# A nanobody on a STAS domain: reading an interface one substitution at a time

The starting design is a nanobody of 116 residues. It is aimed at a STAS domain-containing protein from Actinomycetota, and the stretch shown may be one domain of a longer chain.

Target sequence: MRSPEAPLPEPVVWALGPGLARADIPGLCDRLEILLDAVDGVVEFDVSAVHRPDAVTVDALARLHLAARRRGRRIQISGASPGLVALLSLIGLADVLPLR

Starting nanobody sequence: QVQLQESGGGLVQPGGSLRLSCAASGDVSSILLLGWYRQSPGKQRELVATIDREGEAAHVYSVKGRFTISRENAKNAWYLQMNSLKPEDTGVYYCHALLRRGRNSWGQGTQVTVSS

Here is the predicted structure of the unmutated complex.
């Protein structure tokens, strides 16, 4: 949409709430795809409210990453606890998701 | 066939607050995402915040922590609460709806001026 000479749009920040269930993930991905249709920049997921990250957290971030990738877009993560960074590193996702 | 109408703009001092409202009419069930955009003089229209059908909000960095988008389903109304306003926030604010099949609807705009 934007020309190469236009200023880069600032990231839009989406705060993820605590208590994400695995069943919520497909809907979350659908909503991300809708957001990506409306905005030009990077979508940043603020995960600072996720106090007890687990396998569902990692699965959600991986699937959000793939959903954006399929559209040629990017996401990034902010507010990750040391525990979540460790989980993402363990499965190699930290190599492909910019953490802030 | 969705009509959007903004209200709530005005003149306010730095540090002040305003609450913008967006009322939708017509085929409101077709709305996938509601957004607020703003345009300062001489600049391109830029995104401020969005809210989806599930109530999930996203905000750009420059307004995060100061502005909050919200919705009131019973009234088919959406709001942008703007706190700690700065002169840089001055501009025309537009309500925007992303509709099914990639269609867009825009409000007419409401002026927000932050000046001492």
């Amino acid at each position: 949409m934007r020309s190469p000479e236009a200023p880069l749009p600032e990231p839009v920040v989406w705060a993820l709430g605590p208590g994400l269930a695995r069943a919520d993930i497909p809907g979350l991905c659908d909503r991300l795809e809708i957001l990506l249709d409306a905005v030009d920049g990077v979508v940043e997921f603020d995960v600072s409210a996720v106090h007890r990250p687990d396998a569902v957290t990692v699965d959600a971030l991986a699937r959000l990453h793939l959903a954006a990738r399929r559209r040629g877009r990017r996401i990034q993560i902010s507010g990750a606890s040391p525990g979540l960074v460790a989980l993402l590193s363990l499965i190699g996702l930290a190599d492909v998701l910019p953490l802030r | 066939q969705v009509q959007l109408q903004e209200s709530g703009g005005g003149l306010v001092q730095p540090g002040g607050s305003l609450r913008l409202s967006c009322a939708a009419s017509g085929d409101v069930s077709s709305i996938l995402l509601l957004g607020w955009y703003r345009q300062s003089p001489g600049k391109q229209r830029e995104l401020v915040a969005t809210i989806d059908r599930e109530g999930e909000a996203a905000h750009v960095y420059s307004v995060k922590g100061r502005f909050t988008i919200s919705r009131e389903n019973a009234k088919n109304a959406w709001y942008l609460q703007m706190n700690s306003l700065k002169p840089e926030d001055t501009g025309v604010y537009y309500c925007h709806a992303l509709l099914r099949r990639g269609r867009n609807s825009w409000g007419q705009g409401t002026q927000v001026t932050v000046s001492s």

Residues are numbered straight along each chain, not by an antibody scheme. Every structure here is a model, and every binding effect is a prediction scored from that model, not a measurement.

In the modelled complex, the nanobody covers a target strand (V12 to A15) and a neighbouring helix (R31 to A38). From CDR1, L32 packs against target I34 and L33 against target L35. In CDR2, T50 also rests on L35, D52 forms a salt bridge with R31, E54 packs on R31, and E56 and A58 lie against W14. H59 pairs backbone to backbone with target V13. The framework adds L47 on V12 and V39, Y61 and S62 with hydrogen bonds to E44 and E10 respectively, and K64 in a salt bridge with D46. Nanobody E46 sits near target E10, a pairing of like charges.

This design is the first baseline. Each round tests a substitution on the current baseline, which changes only when the prediction improves.

## Round 1: A58V

What happens when A58, the small CDR2 residue facing target W14, becomes valine?

A58V is expected to reduce affinity, so the starting design remains the baseline. Alanine packs on W14, whereas the valine variant gives no reliable placement from which to read contacts. Valine's extra bulk may be hard to fit beside the large tryptophan.

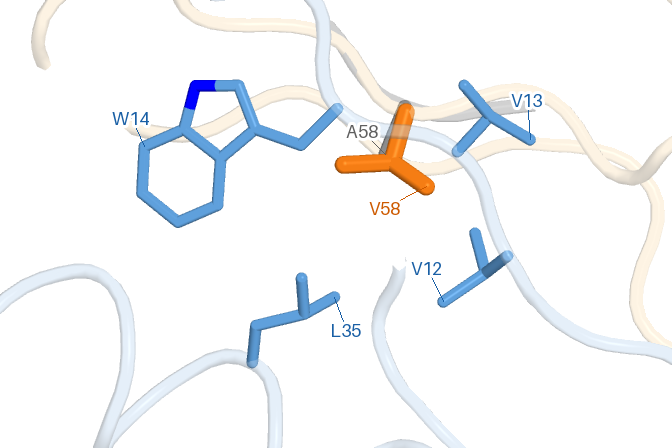
Close-up of A58V laid onto the earlier design's pose, with the old side chain gray, the new one orange and target residues V12, V13, W14 and L35 blue. Only one of the repeated predictions is pictured each time, with dashes for its possible hydrogen bonds; the text follows the consensus of the predictions, so the two can differ.

## Round 2: E54V

E54 lies in CDR2 against target R31. Does the interface need its negative charge?

With E54V, the modelled interaction gets stronger, and the variant becomes the baseline. Glutamate packs on R31 without forming a salt bridge, and valine keeps that packing. The charge therefore seems dispensable here, though the contacts alone don't show where the gain comes from.

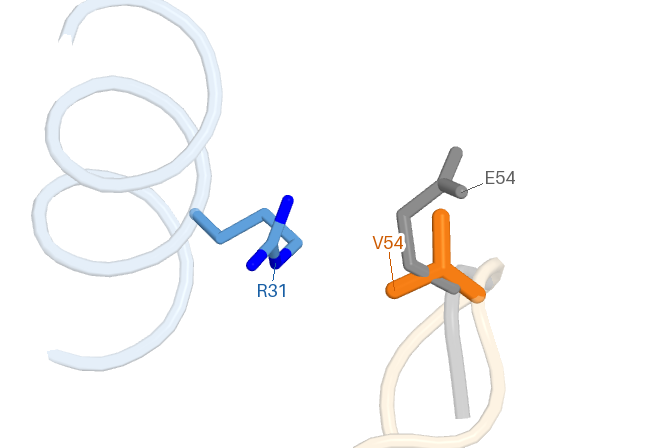
Close-up of E54V with target residue R31.

## Round 3: D52N

D52, also in CDR2, holds target R31 through a salt bridge. Can asparagine, similar in shape but neutral, stand in?

On this baseline, D52N is expected to reduce affinity by a large margin, and it is not carried forward. The aspartate both packs on R31 and pairs with its charge; the asparagine variant has no trustworthy pose. A likely reason is that R31 loses its charged partner.

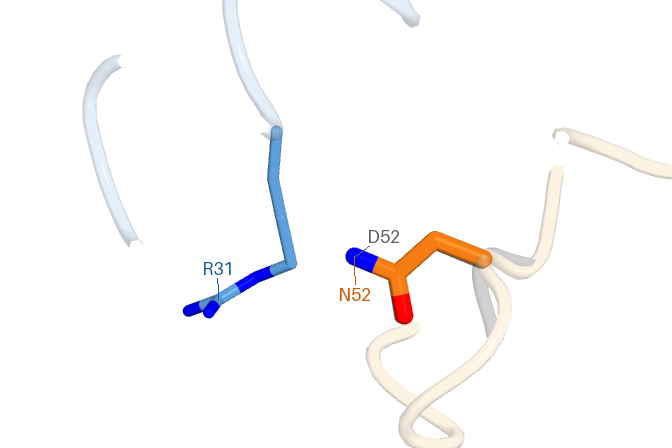
Close-up of D52N laid onto the earlier design's pose, with target residue R31.

## Round 4: L33M

L33 in CDR1 packs on target L35. Will methionine, another hydrophobic side chain, do the same job?

The modelled interaction becomes far weaker with L33M, and the baseline stays. Leucine's contact with L35 is clear, but the model does not settle on a dependable position for the methionine variant. Both side chains are hydrophobic, so the contacts give no firm reason for so large a drop.

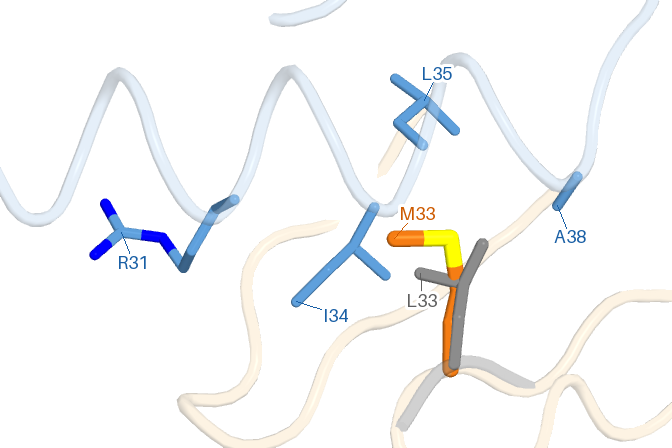
Close-up of L33M laid onto the earlier design's pose, with target residues R31, I34, L35 and A38.

## Round 5: L32F

Next door in CDR1, L32 now makes only a light contact with target I34. Could a phenylalanine ring fill the space better?

L32F is predicted to be much worse, leaving the baseline as it was. Leucine's slight touch on I34 gives way to a variant whose placement is too uncertain to interpret. The larger, rigid ring may simply not fit.

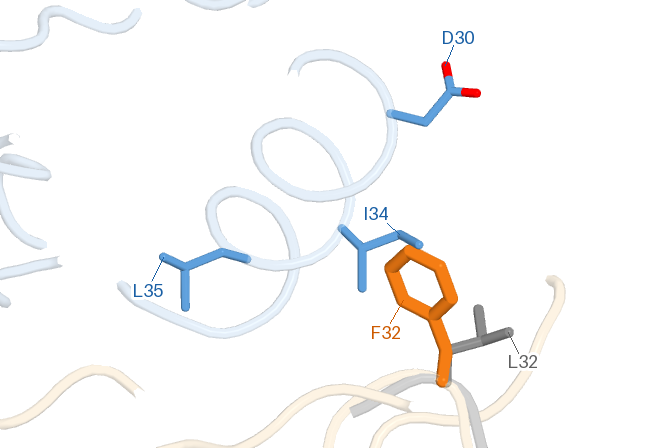
Close-up of L32F laid onto the earlier design's pose, with target residues D30, I34 and L35.

## Round 6: D52A

Back at D52, what if the side chain is cut down to alanine?

D52A brings a large predicted loss of affinity, and the baseline keeps its aspartate. The original residue packs on R31 and forms a salt bridge with it. Alanine can't supply that charge, which probably matters here, although the variant's own contacts can't be read with confidence.

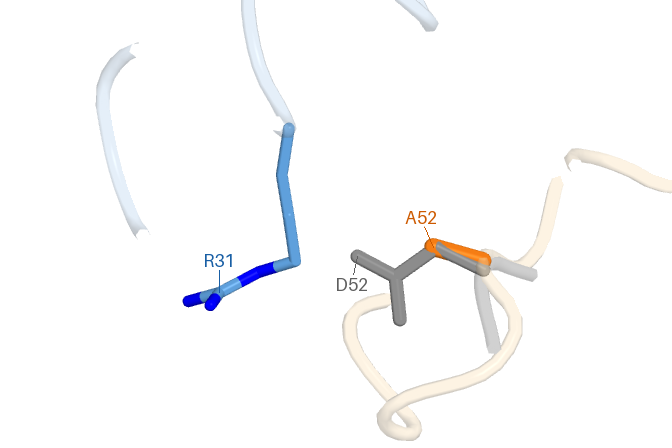
Close-up of D52A laid onto the earlier design's pose, with target residue R31.

## Round 7: G55D

G55 sits in CDR2 with no lasting contact to the target. Is it free to become aspartate?

Apparently not: G55D is expected to reduce affinity, and the baseline is unchanged. Neither glycine nor aspartate touches the target steadily. Nearby E56 does gain packing on target W14, yet the prediction still falls, so the contacts leave this result unexplained.

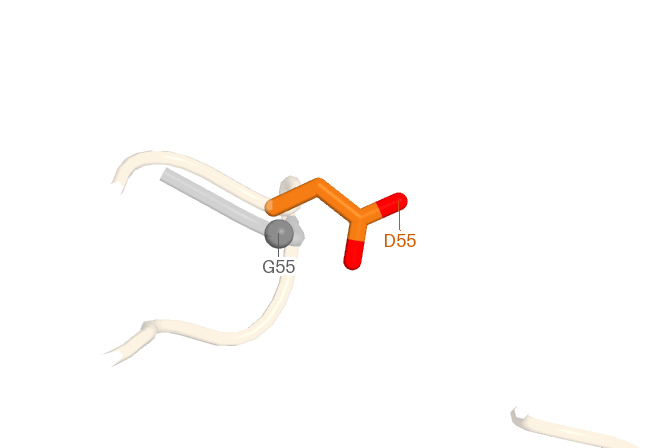
Close-up of G55D, where no target residue is close enough to be drawn.

## Round 8: L32Y

Does L32 accept tyrosine, a ring that also carries a polar hydroxyl?

L32Y makes the modelled interaction much weaker, so leucine stays in the baseline. It had only grazed target I34, and the tyrosine variant yields no pose worth relying on. As with phenylalanine, the bulk of an aromatic ring is a plausible problem.

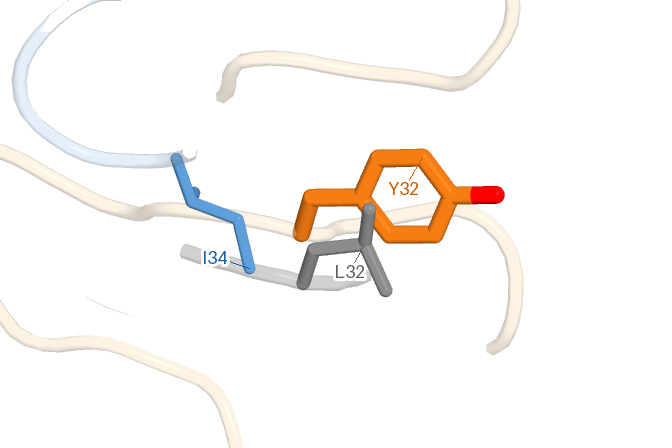
Close-up of L32Y with target residue I34.

## Round 9: A57Y

A57 in CDR2 lightly touches target V13 and W14. Would a large aromatic side chain turn that into a real contact?

The prediction for A57Y is far worse, and the substitution is dropped. Alanine's light contacts are replaced by an interface the model can't place reliably. Tyrosine is much larger than alanine, and this close to the target strand it may have no room.

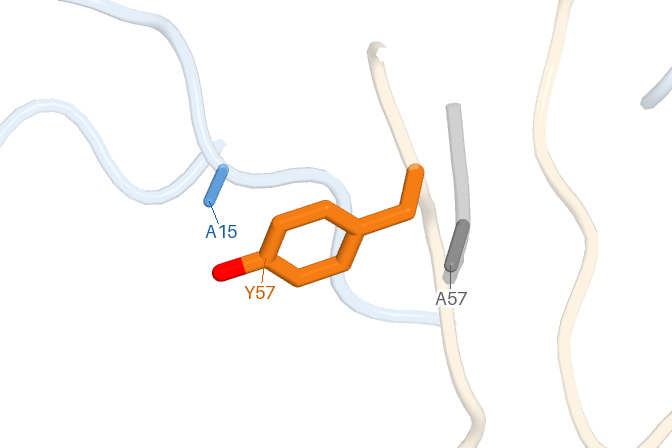
Close-up of A57Y with target residue A15.

## Round 10: T50F

T50 in CDR2 packs on target L35. Since L35 is hydrophobic, would phenylalanine suit it better?

T50F is expected to reduce affinity strongly, and the baseline holds. Threonine's packing on L35 is established, while the phenylalanine variant lacks a confident arrangement. Matching a hydrophobic neighbour is perhaps not enough when the new side chain is so much bigger.

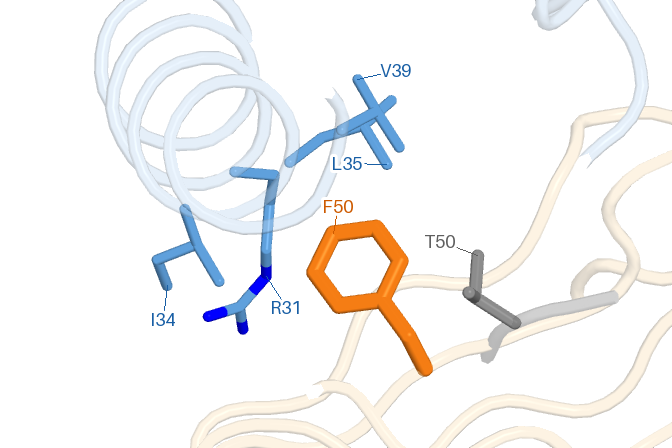
Close-up of T50F with target residues R31, I34, L35 and V39.

## Round 11: L98S

L98, in CDR3, packs on target I34, D37 and A38. What if this hydrophobic residue becomes a small, polar serine?

L98S is expected to enhance affinity, and it joins E54V in the baseline. This happens even though serine keeps only a faint touch on A38. Elsewhere, E56 gains packing on W14, but the same gain accompanied a poorer prediction with G55D, so the contacts don't settle why this one improves.

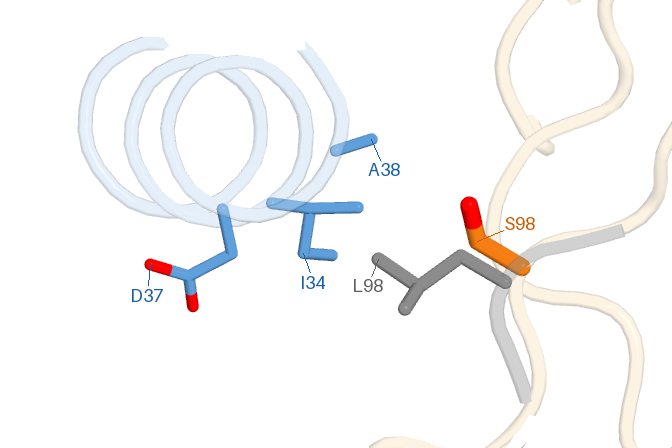
Close-up of L98S with target residues I34, D37 and A38.

## Round 12: L33I

L33 still packs on target L35. Does isoleucine, the same size but branched differently, serve as well?

L33I weakens the modelled interaction, and leucine is retained. Isoleucine actually reaches more of the helix, packing on I34, L35 and A38. Meanwhile, nanobody Y61 loses its packing on target P11, a loss that may outweigh the local gain.

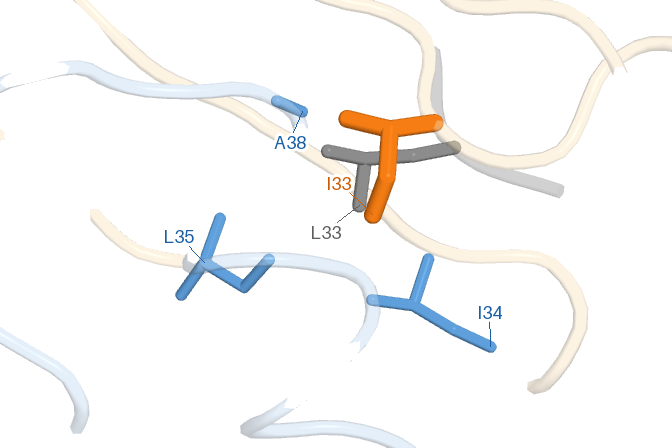
Close-up of L33I with target residues I34, L35 and A38.

## Round 13: T50W

Can T50 take tryptophan, the largest side chain of all?

T50W is predicted to be far worse, so threonine remains in the baseline. Its packing on target L35 has no readable counterpart in the variant, whose pose is unreliable. Excess size is again the simplest inference, in line with phenylalanine at this position.

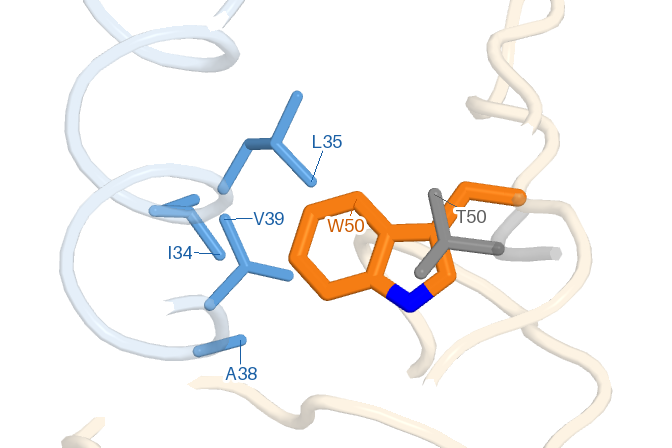
Close-up of T50W with target residues I34, L35, A38 and V39.

## Round 14: D52N

D52N returns, now on a baseline that carries L98S. Does the changed background matter?

This time D52N is expected to enhance affinity, and it enters the baseline. Asparagine only brushes W14 and R31, giving up aspartate's packing and salt bridge. But E56 now packs on R31 and forms a salt bridge with it, so R31 keeps a charged partner, which may be why the substitution is tolerated here.

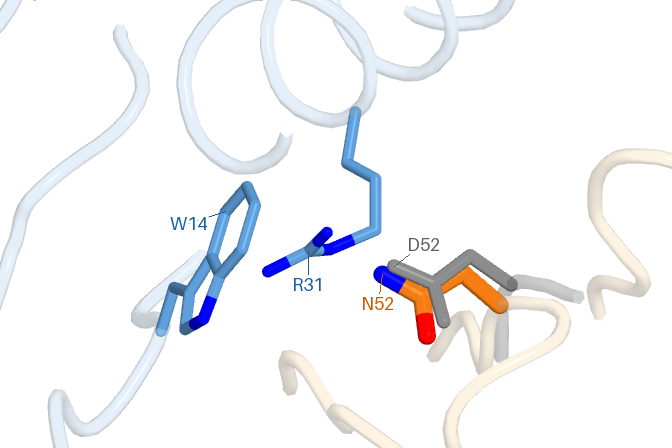
Close-up of D52N with target residues W14 and R31.

## Round 15: E56Y

E56 now packs on both W14 and R31 and holds the salt bridge. Could tyrosine replace it by stacking on the tryptophan?

E56Y causes a large predicted drop, and the baseline keeps glutamate. The tyrosine variant has no dependable pose, so its contacts are unknown. Losing the negative charge opposite R31 is the likeliest cause.

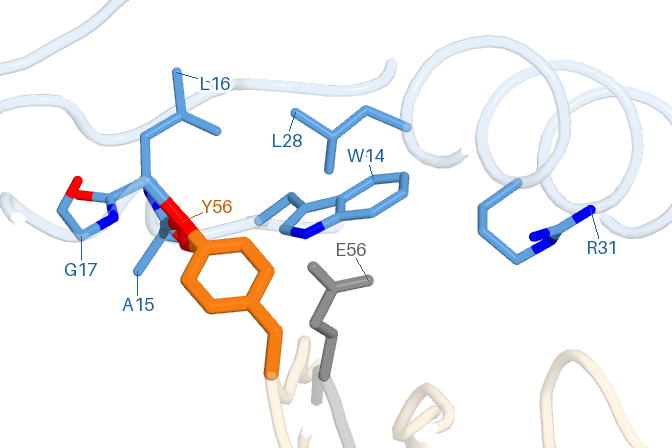
Close-up of E56Y with target residues W14, A15, L16, G17, L28 and R31.

## Round 16: N52I

N52 makes only light contacts. Would a hydrophobic isoleucine strengthen them?

N52I is expected to reduce affinity, and asparagine stays. Isoleucine does pack on W14 and R31, L33 picks up R31 and I34, and nanobody R53 forms a salt bridge with target D24. In exchange, L33 and T50 both lose L35, and V54 loses R31. Those losses may cost more than the new contacts return.

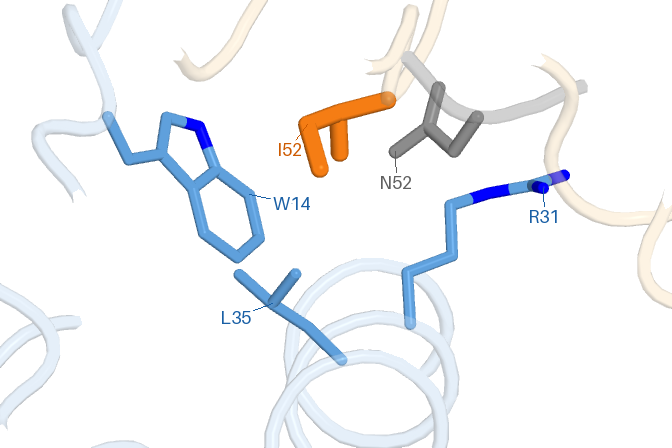
Close-up of N52I with target residues W14, R31 and L35.

## The best design

The best design is the starting nanobody with E54V/L98S/D52N, and its predicted affinity is far better than the start's.

Final nanobody sequence: QVQLQESGGGLVQPGGSLRLSCAASGDVSSILLLGWYRQSPGKQRELVATINRVGEAAHVYSVKGRFTISRENAKNAWYLQMNSLKPEDTGVYYCHASLRRGRNSWGQGTQVTVSS

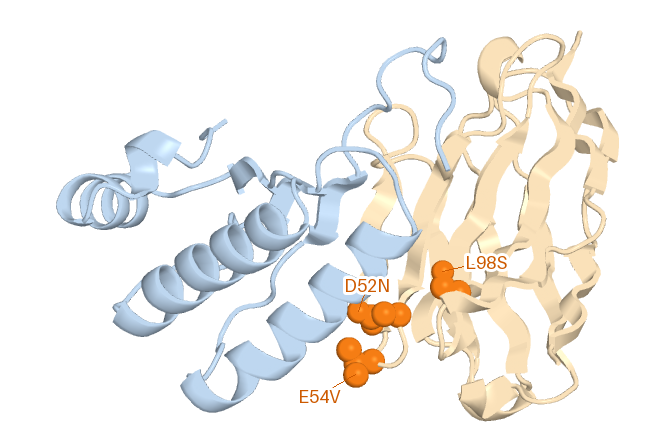
The whole final complex, target pale blue and nanobody pale orange, with the side chains that differ from the start as orange spheres.

## What this target wants from a binder

The predictions favor a negative charge facing target R31. D52 supplies it at first and E56 later; D52N fares badly before E56 takes over the salt bridge and well when it does. Beside that charge, position 54 does better with valine than with glutamate.

Against the helix, they favor leucine at 33 and threonine at 50, both on L35. Methionine and isoleucine fall short at 33, as do large aromatics at 50. Near W14 and V13, alanine is preferred at 57 and 58 over the larger residues tried. Position 32 rejects aromatic rings, and 55 does better as glycine than as aspartate. At 98, serine beats leucine, for reasons the contacts leave open.

The framework residues L47, Y61 and S62, along with H59 in CDR2, hold the strand side of the modelled interface, but none was varied, so their needs remain untested. So does E46, whose like charge near target E10 persists in the final design.

What to avoid, on these predictions, is adding bulk where the fit is already close, removing R31's only charged partner, and judging a substitution by its new contacts without checking what its neighbours lose.